User: The target is a thioesterase domain-containing protein from Aquificota.

Target sequence: MIYSRKVFFYETDAQGIVHHSNYPRYFEEARGYFLEKNGLPYEKVRDELKLDVVLLELIVKYKKFLKFGDIFYIKMYPKVLNKYFFKFEYILTNQNNNIICTGETKHCFVKKENKKMLSIPKEFLRIIEQNTIR

Starting minibinder: GEVELRIRQDLEAERDGANEKLEPSPPSEIEAIFITAHLRSFIDINGATVIAIARVSPTVYKALVRVDGETRVRTFTVEVS

The predicted pose of the binder on its target:
């Protein structure tokens, strides 16, 4: 599954270069897109399942730059770590297929009402399994 | 060159609250801006305020973040290499 869009002007500095802190936000957009396409949009997780998805760790390896007017593409690879933790790996490329950055995020679920950590919901495990076959 | 950034929330330090003692050296202004911007993207909560950043080694920083409605300060470890 690939998430893509054009770089917005407000994401760039005076030279048209994307601010580094935007890349984690692009990863967040890709996570939202992934969940939505698999029938678990964040509003369903929050409102129906009464859960929050917590971001526990972020790793970004910055290699090149995006510029205003570029189109970026994110390939995202989910993986279960154990019954509580899961991760996403990200490869972000531009329209010329150059690798711009890579990343990794680690997550868990908590109950919205008391922030108590829970095991990964079965519905989410099914989505991960459906998207990790090589 | 390439830069690697790592951010994580310190679960153990949250248990002990806001009395976390950050190590002695402040970051430069440029480092503080860079780290704050990434913490803002990482946390992505409108009511979150980065209240302190300290360098604890050449590449490792500790940050304290207050979130509106929470009684305890969250602690984060940031590594830039």
């Amino acid at each position: 599954m690939i998430y893509s869009r054009k770089v917005f002007f407000y994401e760039t500095d005076a030279q048209g270069i994307v601010h580094h802190s935007n890349y984690p936000r692009y990863f967040e957009e890709a996570r939202g897109y992934f969940l939505e396409k698999n029938g678990l949009p964040y509003e369903k997780v929050r409102d129906e399942l009464k859960l929050d998805v917590v971001l526990l760790e972020l790793i970004v390896k910055y290699k090149k730059f995006l510029k205003f007017g570029d189109i970026f593409y994110i390939k995202m690879y989910p993986k279960v770590l154990n019954k509580y933790f899961f991760k996403f790996e990200y490869i972000l490329t531009n329209q010329n297929n150059n690798i711009i950055c890579t990343g990794e995020t680690k997550h868990c679920f908590v109950k919205k009402e008391n922030k108590k950590m829970l095991s990964i919901p079965k519905e989410f495990l099914r989505i991960i399994e459906q998207n990790t076959i090589r | 060159g390439e830069v690697e950034l790592r951010i994580r929330q310190d679960l153990e330090a949250e248990r002990d609250g806001a009395n976390e003692k950050l190590e002695p050296s402040p970051p430069s202004e440029i480092e503080a801006i860079f780290i704050t911007a990434h913490l803002r993207s990482f946390i992505d909560i409108n009511g979150a305020t980065v209240i302190a950043i300290a360098r604890v080694s050449p590449t490792v920083y500790k940050a304290l973040v207050r979130v509106d409605g929470e009684t305890r300060v969250r602690t984060f470890t940031v590594e830039v290499s």

All structures and binding effects discussed here are computed, not measured.

What happens when binder Gln9 goes to Phe?

Advisor: Predicted affinity decreases sharply. Gln9, in the binder's first strand, only grazes target Leu56. With Phe, the prediction cannot place the binder reliably, so there are no new contacts to interpret. The starting design remains the parent.

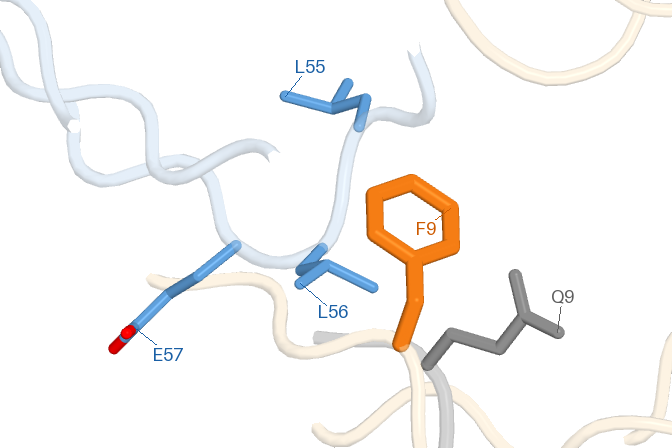
Gln9 to Phe near target Leu55, Leu56 and Glu57, with the old side chain gray, the new one orange and target residues blue. Each close-up shows one of several predicted models, with close polar atoms joined by dashes; the text counts only contacts that most of the models share.

User: What about Glu4 to Arg in the same strand?

Advisor: This variant ranks far worse. Glu4 lies against target Ile59 and Lys61. Arg loses the Ile59 contact and brings a positive charge close to that of Lys61, so repulsion is a likely cause. The parent keeps Glu4.

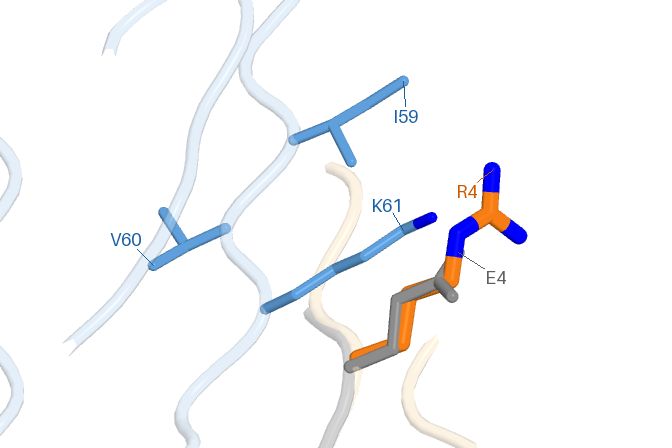
Glu4 to Arg beside target Ile59, Val60 and Lys61.

User: And Arg8 to Gln?

Advisor: It comes out far behind in the prediction and is dropped. Both side chains rest against target Glu57 from the first strand. Gln removes a positive charge beside an acid, but Arg8 makes no salt bridge there, and the contacts leave so large a loss unexplained.

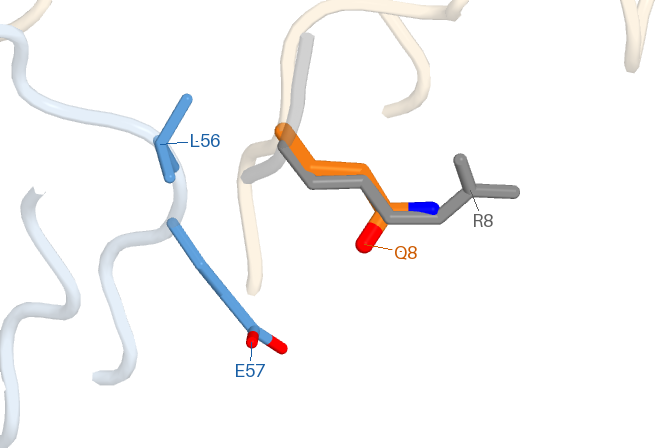
Arg8 to Gln near target Leu56 and Glu57.

User: How does Arg66 to Val fare?

Advisor: The modelled interface improves greatly, and this variant becomes the parent. Position 66, in the binder's third strand, has no lasting target contact with either residue. Elsewhere, binder Phe34 gains contact with target Tyr62, and binder His38 and Ile45 with target Pro24. Binder Ser41 stops leaning on target Arg25, and binder Asp44 no longer sits close to the like charge of target Glu28. Val suits strands well, so it may act indirectly, through the binder's fold and how its helix settles.

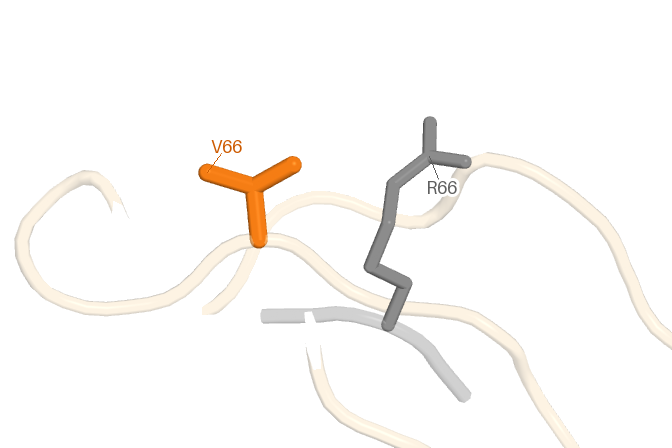
Arg66 to Val, with the old binder laid onto the new pose and no target residue close enough to draw.

User: What does Glu2 to Gln do?

Advisor: The ranking hardly moves, so the parent stays. Glu2, in the loop before the first strand, touches target Lys63. Gln instead makes a backbone hydrogen bond with the backbone of target Tyr62. The negative charge seems dispensable here.

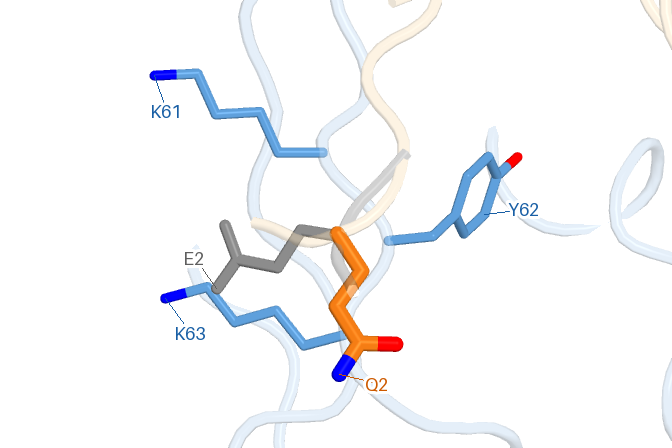
Glu2 to Gln near target Lys61, Tyr62 and Lys63.

User: And Asp44 to Glu, in the binder's helix?

Advisor: Predicted affinity is about the same, and Asp44 is retained. Asp lies against target Arg25 and forms a salt bridge with it. The longer Glu keeps the bridge without the close packing, while a bridge between binder Arg6 and target Glu57 disappears. Either acid appears to fit.

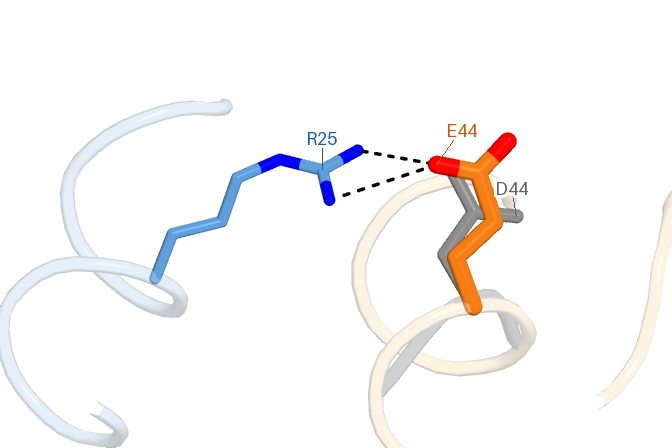
Asp44 to Glu beside target Arg25.

User: Back at position 2, what about Glu2 to Asp?

Advisor: It comes out level with the parent in the prediction and is not adopted. Asp touches target Lys63 as Glu does, and binder His38 gains a hydrogen bond to the backbone of target His20. Side-chain length seems to matter little here.

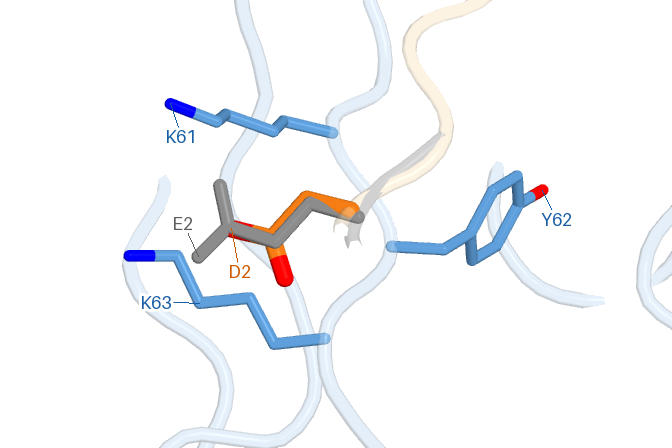
Glu2 to Asp near target Lys61, Tyr62 and Lys63.

User: What follows from Ser41 to Asp?

Advisor: The replacement is predicted to destabilize the complex severely, so Ser41 stays. From the helix, Ser donates a hydrogen bond to the backbone of target Ser21. Asp gives that up and lies against target Arg25, forming a salt bridge. The exchange looks reasonable chemically, and these contacts alone do not explain the size of the drop.

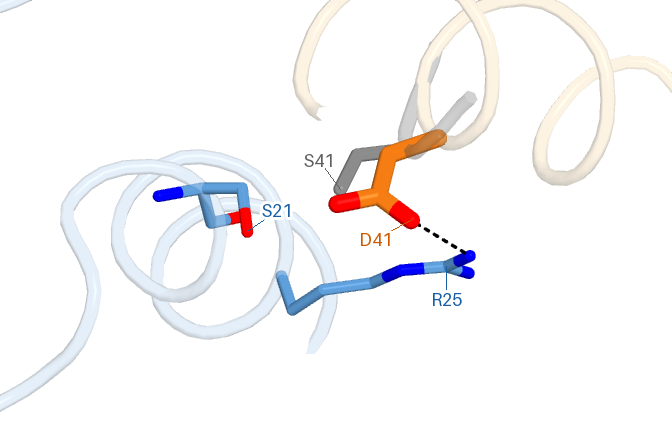
Ser41 to Asp beside target Ser21 and Arg25.

User: And Phe42 to Tyr?

Advisor: The modelled interface deteriorates badly. Phe42 reaches from the helix to target Leu55, Leu56, Glu57 and Leu58. Tyr hydrogen-bonds to the backbone of Leu55 and Leu56 but packs only with Leu55 and Leu58. Binder Ser41 and Ile45 gain contact with target Arg25, while binder His38 loses target Pro24. Accommodating the hydroxyl at this leucine-rich site probably disturbs the fit more than its bonds repay. Phe is kept.

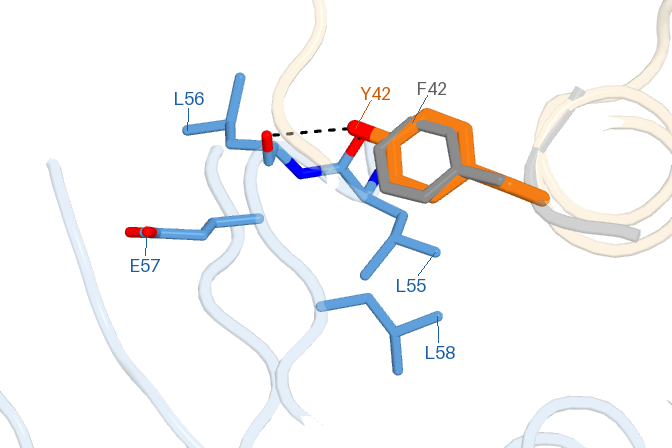
Phe42 to Tyr against target Leu55, Leu56, Glu57 and Leu58.

User: How about Phe34 to Asp?

Advisor: Predicted affinity increases, and this is the new parent. Phe34, in the loop before the helix, lies against target His20 and Tyr62. Asp trades that packing for a hydrogen bond from its backbone to His20. Tyr62 now meets binder Val3, Leu5 and Ile33, though it loses binder His38. Removing the bulky ring may let those nonpolar side chains close around the tyrosine.

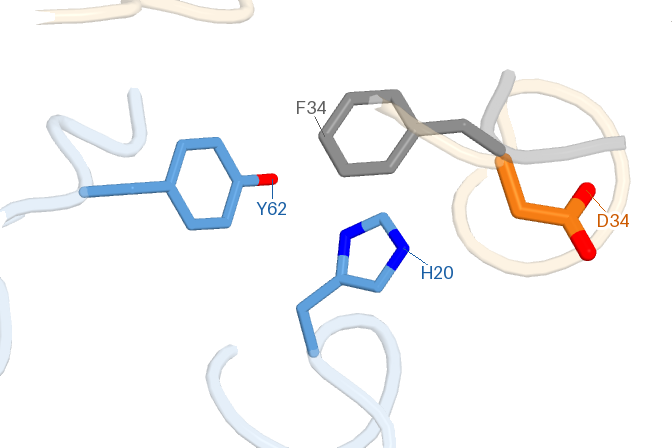
Phe34 to Asp near target His20 and Tyr62.

User: What of Ala32 to Gly, in the same loop?

Advisor: It ranks better and is carried forward as the parent. Both residues only brush target His20. Binder His38 regains its packing with target Tyr62, while binder Val3 loses its own. Gly allows backbone angles that Ala disfavors, which could help the loop and helix settle.

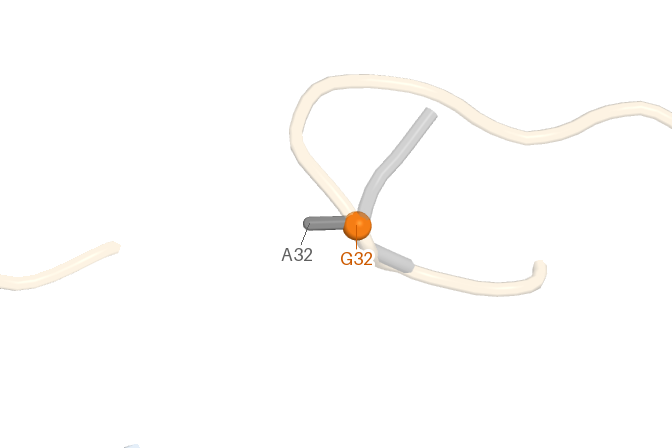
Ala32 to Gly, with no target residue close enough to draw.

User: What happens with Arg8 to Lys?

Advisor: There is no real change in predicted affinity, and the parent stands. Lys keeps the positive charge but only skims target Leu56 and Glu57, whereas Arg rests against Glu57. That close contact appears to contribute little in this parent.

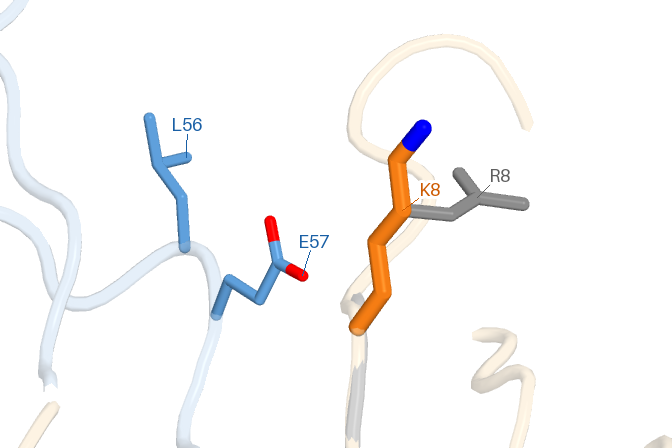
Arg8 to Lys near target Leu56 and Glu57.

User: And His38 to Phe, in the helix?

Advisor: This variant falls behind in the prediction, so His38 remains. Both rings nestle against target His20, Ser21, Pro24 and Tyr62, but only His hydrogen-bonds to the His20 backbone and to Tyr62. Binder Ile33 gains contact with His20, and binder Leu5 loses Tyr62. The site seems to need a ring with polar atoms as well as the right shape.

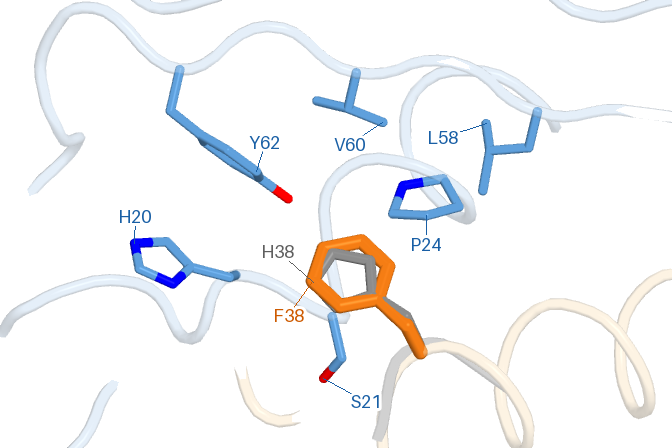
His38 to Phe among target His20, Ser21, Pro24, Leu58, Val60 and Tyr62.

User: What does Arg8 to Ala give?

Advisor: It ranks about even with the parent, which is unchanged. Ala still touches target Glu57, and binder Ile33 picks up target His20. Neither length nor positive charge looks necessary here. Lost charge is therefore a doubtful explanation for the Gln result, although that variant has a different parent.

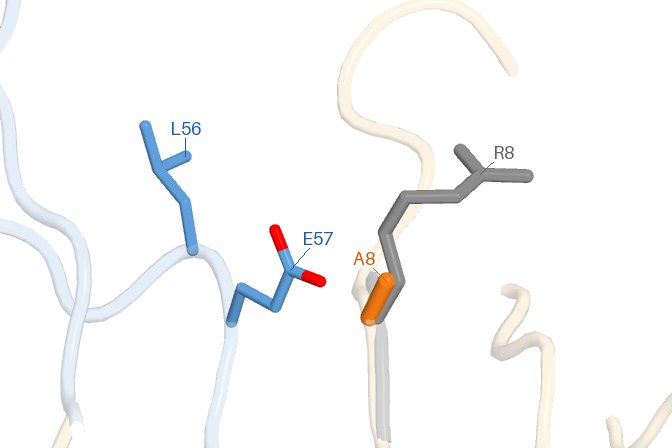
Arg8 to Ala near target Leu56 and Glu57.

User: And Asp44 to Ser?

Advisor: The modelled interface is neither better nor worse overall, and Asp stays. Ser gives up the salt bridge and packing with target Arg25, scarcely reaching it. Together with the Glu variant, this suggests the ion pair is optional.

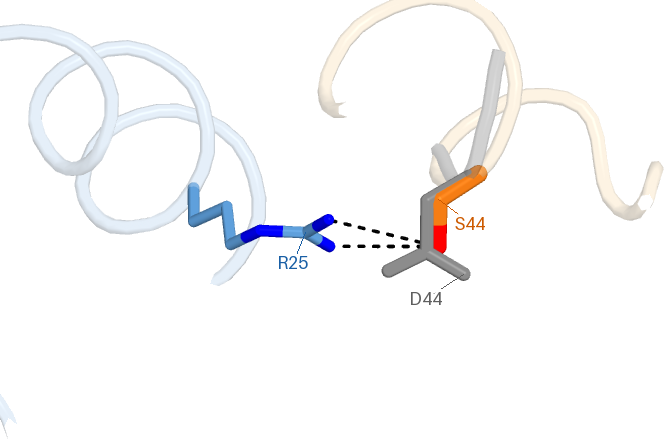
Asp44 to Ser beside target Arg25.

User: How does Ile7 to Tyr turn out?

Advisor: Predicted affinity drops steeply, and the replacement is discarded. In the first strand, both residues pair their backbone with target Leu58 and rest against it. Binder Leu5 loses target Tyr62, while binder Ile33 gains target His20. These modest shifts do not account for the loss, though the larger ring may crowd a space that suits Ile.

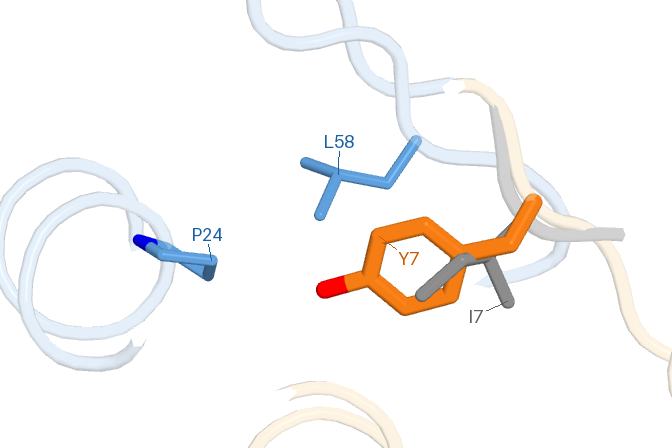
Ile7 to Tyr near target Pro24 and Leu58.

User: What about Val3 to Ile?

Advisor: The prediction is essentially unchanged, so Val3 stays. Either residue makes the backbone hydrogen bond with target Tyr62. Both are branched and favor strands, and the extra carbon finds no new contact.

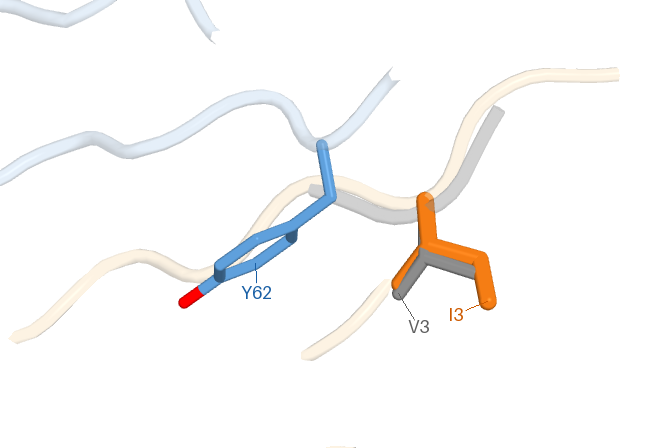
Val3 to Ile beside target Tyr62.

User: And Leu5 to Val?

Advisor: It ranks much like the parent and is not taken up. The backbone pairing with target Val60 survives, and the side chain moves its contact from target Tyr62 to Val60. Binder Glu4 loses its salt bridge with target Lys61, and binder Asp34 and His38 lose hydrogen bonds to target His20. The preserved strand pairing may be why this is tolerated.

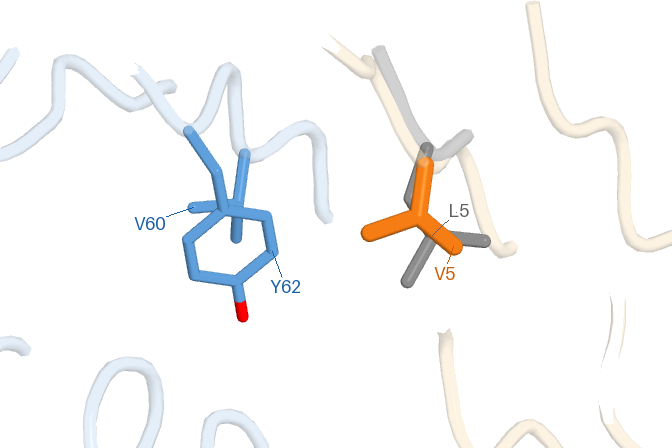
Leu5 to Val near target Val60 and Tyr62.

User: What does Ser41 to Asp do in the current parent?

Advisor: This time predicted affinity holds about steady, and Ser is retained. Asp replaces hydrogen bonds to the target's Ser21 backbone and Arg25 with an Arg25 salt bridge. Binder His38 loses its bond to target His20 and its packing with target Tyr62, and binder Ile45 loses target Pro24. The same replacement ranks far worse before Asp34 and Gly32 are present, so its cost may depend on that loop, though the contacts do not show how.

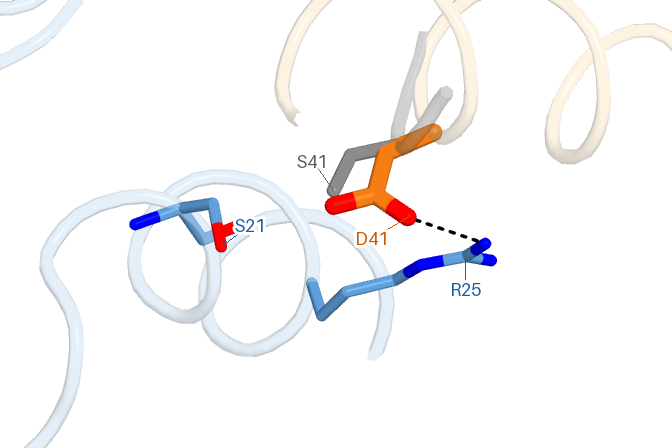
Ser41 to Asp beside target Ser21 and Arg25.

User: Which design is best overall?

Advisor: The one carrying Arg66 to Val, Phe34 to Asp and Ala32 to Gly. It ranks far better than the start, and its interface is predicted with confidence.

Final sequence: GEVELRIRQDLEAERDGANEKLEPSPPSEIEGIDITAHLRSFIDINGATVIAIARVSPTVYKALVVVDGETRVRTFTVEVS

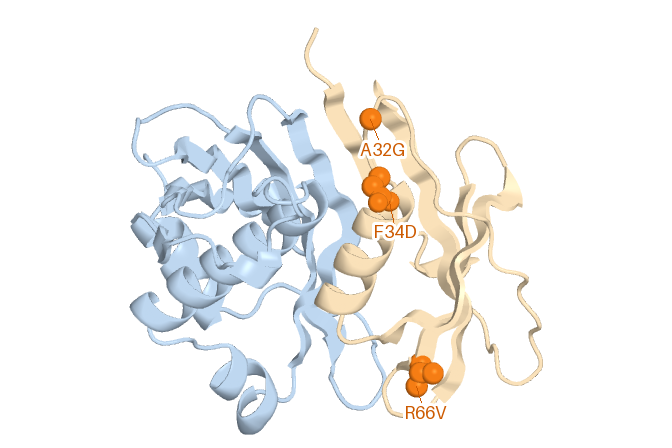
The whole final complex, with the target pale blue, the binder pale orange and side chains that differ from the start as orange spheres.

User: What does this target want from a binder?

Advisor: The predictions favor a strand paired along the target's own, with binder Val3, Leu5, Ile7 and Gln9 making backbone hydrogen bonds to target Tyr62, Val60, Leu58 and Leu56, respectively. Branched nonpolar side chains suit positions 3, 5 and 7, and Glu4 complements target Lys61. They disfavor Arg at 4, Tyr at 7 and Phe at 9.

On the helix, they favor Phe42 against the target's Leu55 to Leu58 stretch, and His38 for both packing and hydrogen bonding around target His20 and Tyr62. Adding a hydroxyl to the first or removing the ring nitrogens from the second lowers predicted affinity. Ser is the safer choice at 41, where Asp is at best neutral. Binder Ile45 and Asn46 extend the interface to target Leu55, though neither is varied.

Positions 2 and 44 tolerate the polar replacements tried, and position 8 accepts Lys or Ala, with Gln an unexplained warning. Finally, the predictions favor Gly32 and Asp34 in the loop and Val66 away from the target, all of which appear to help mainly by letting other binder residues fit better.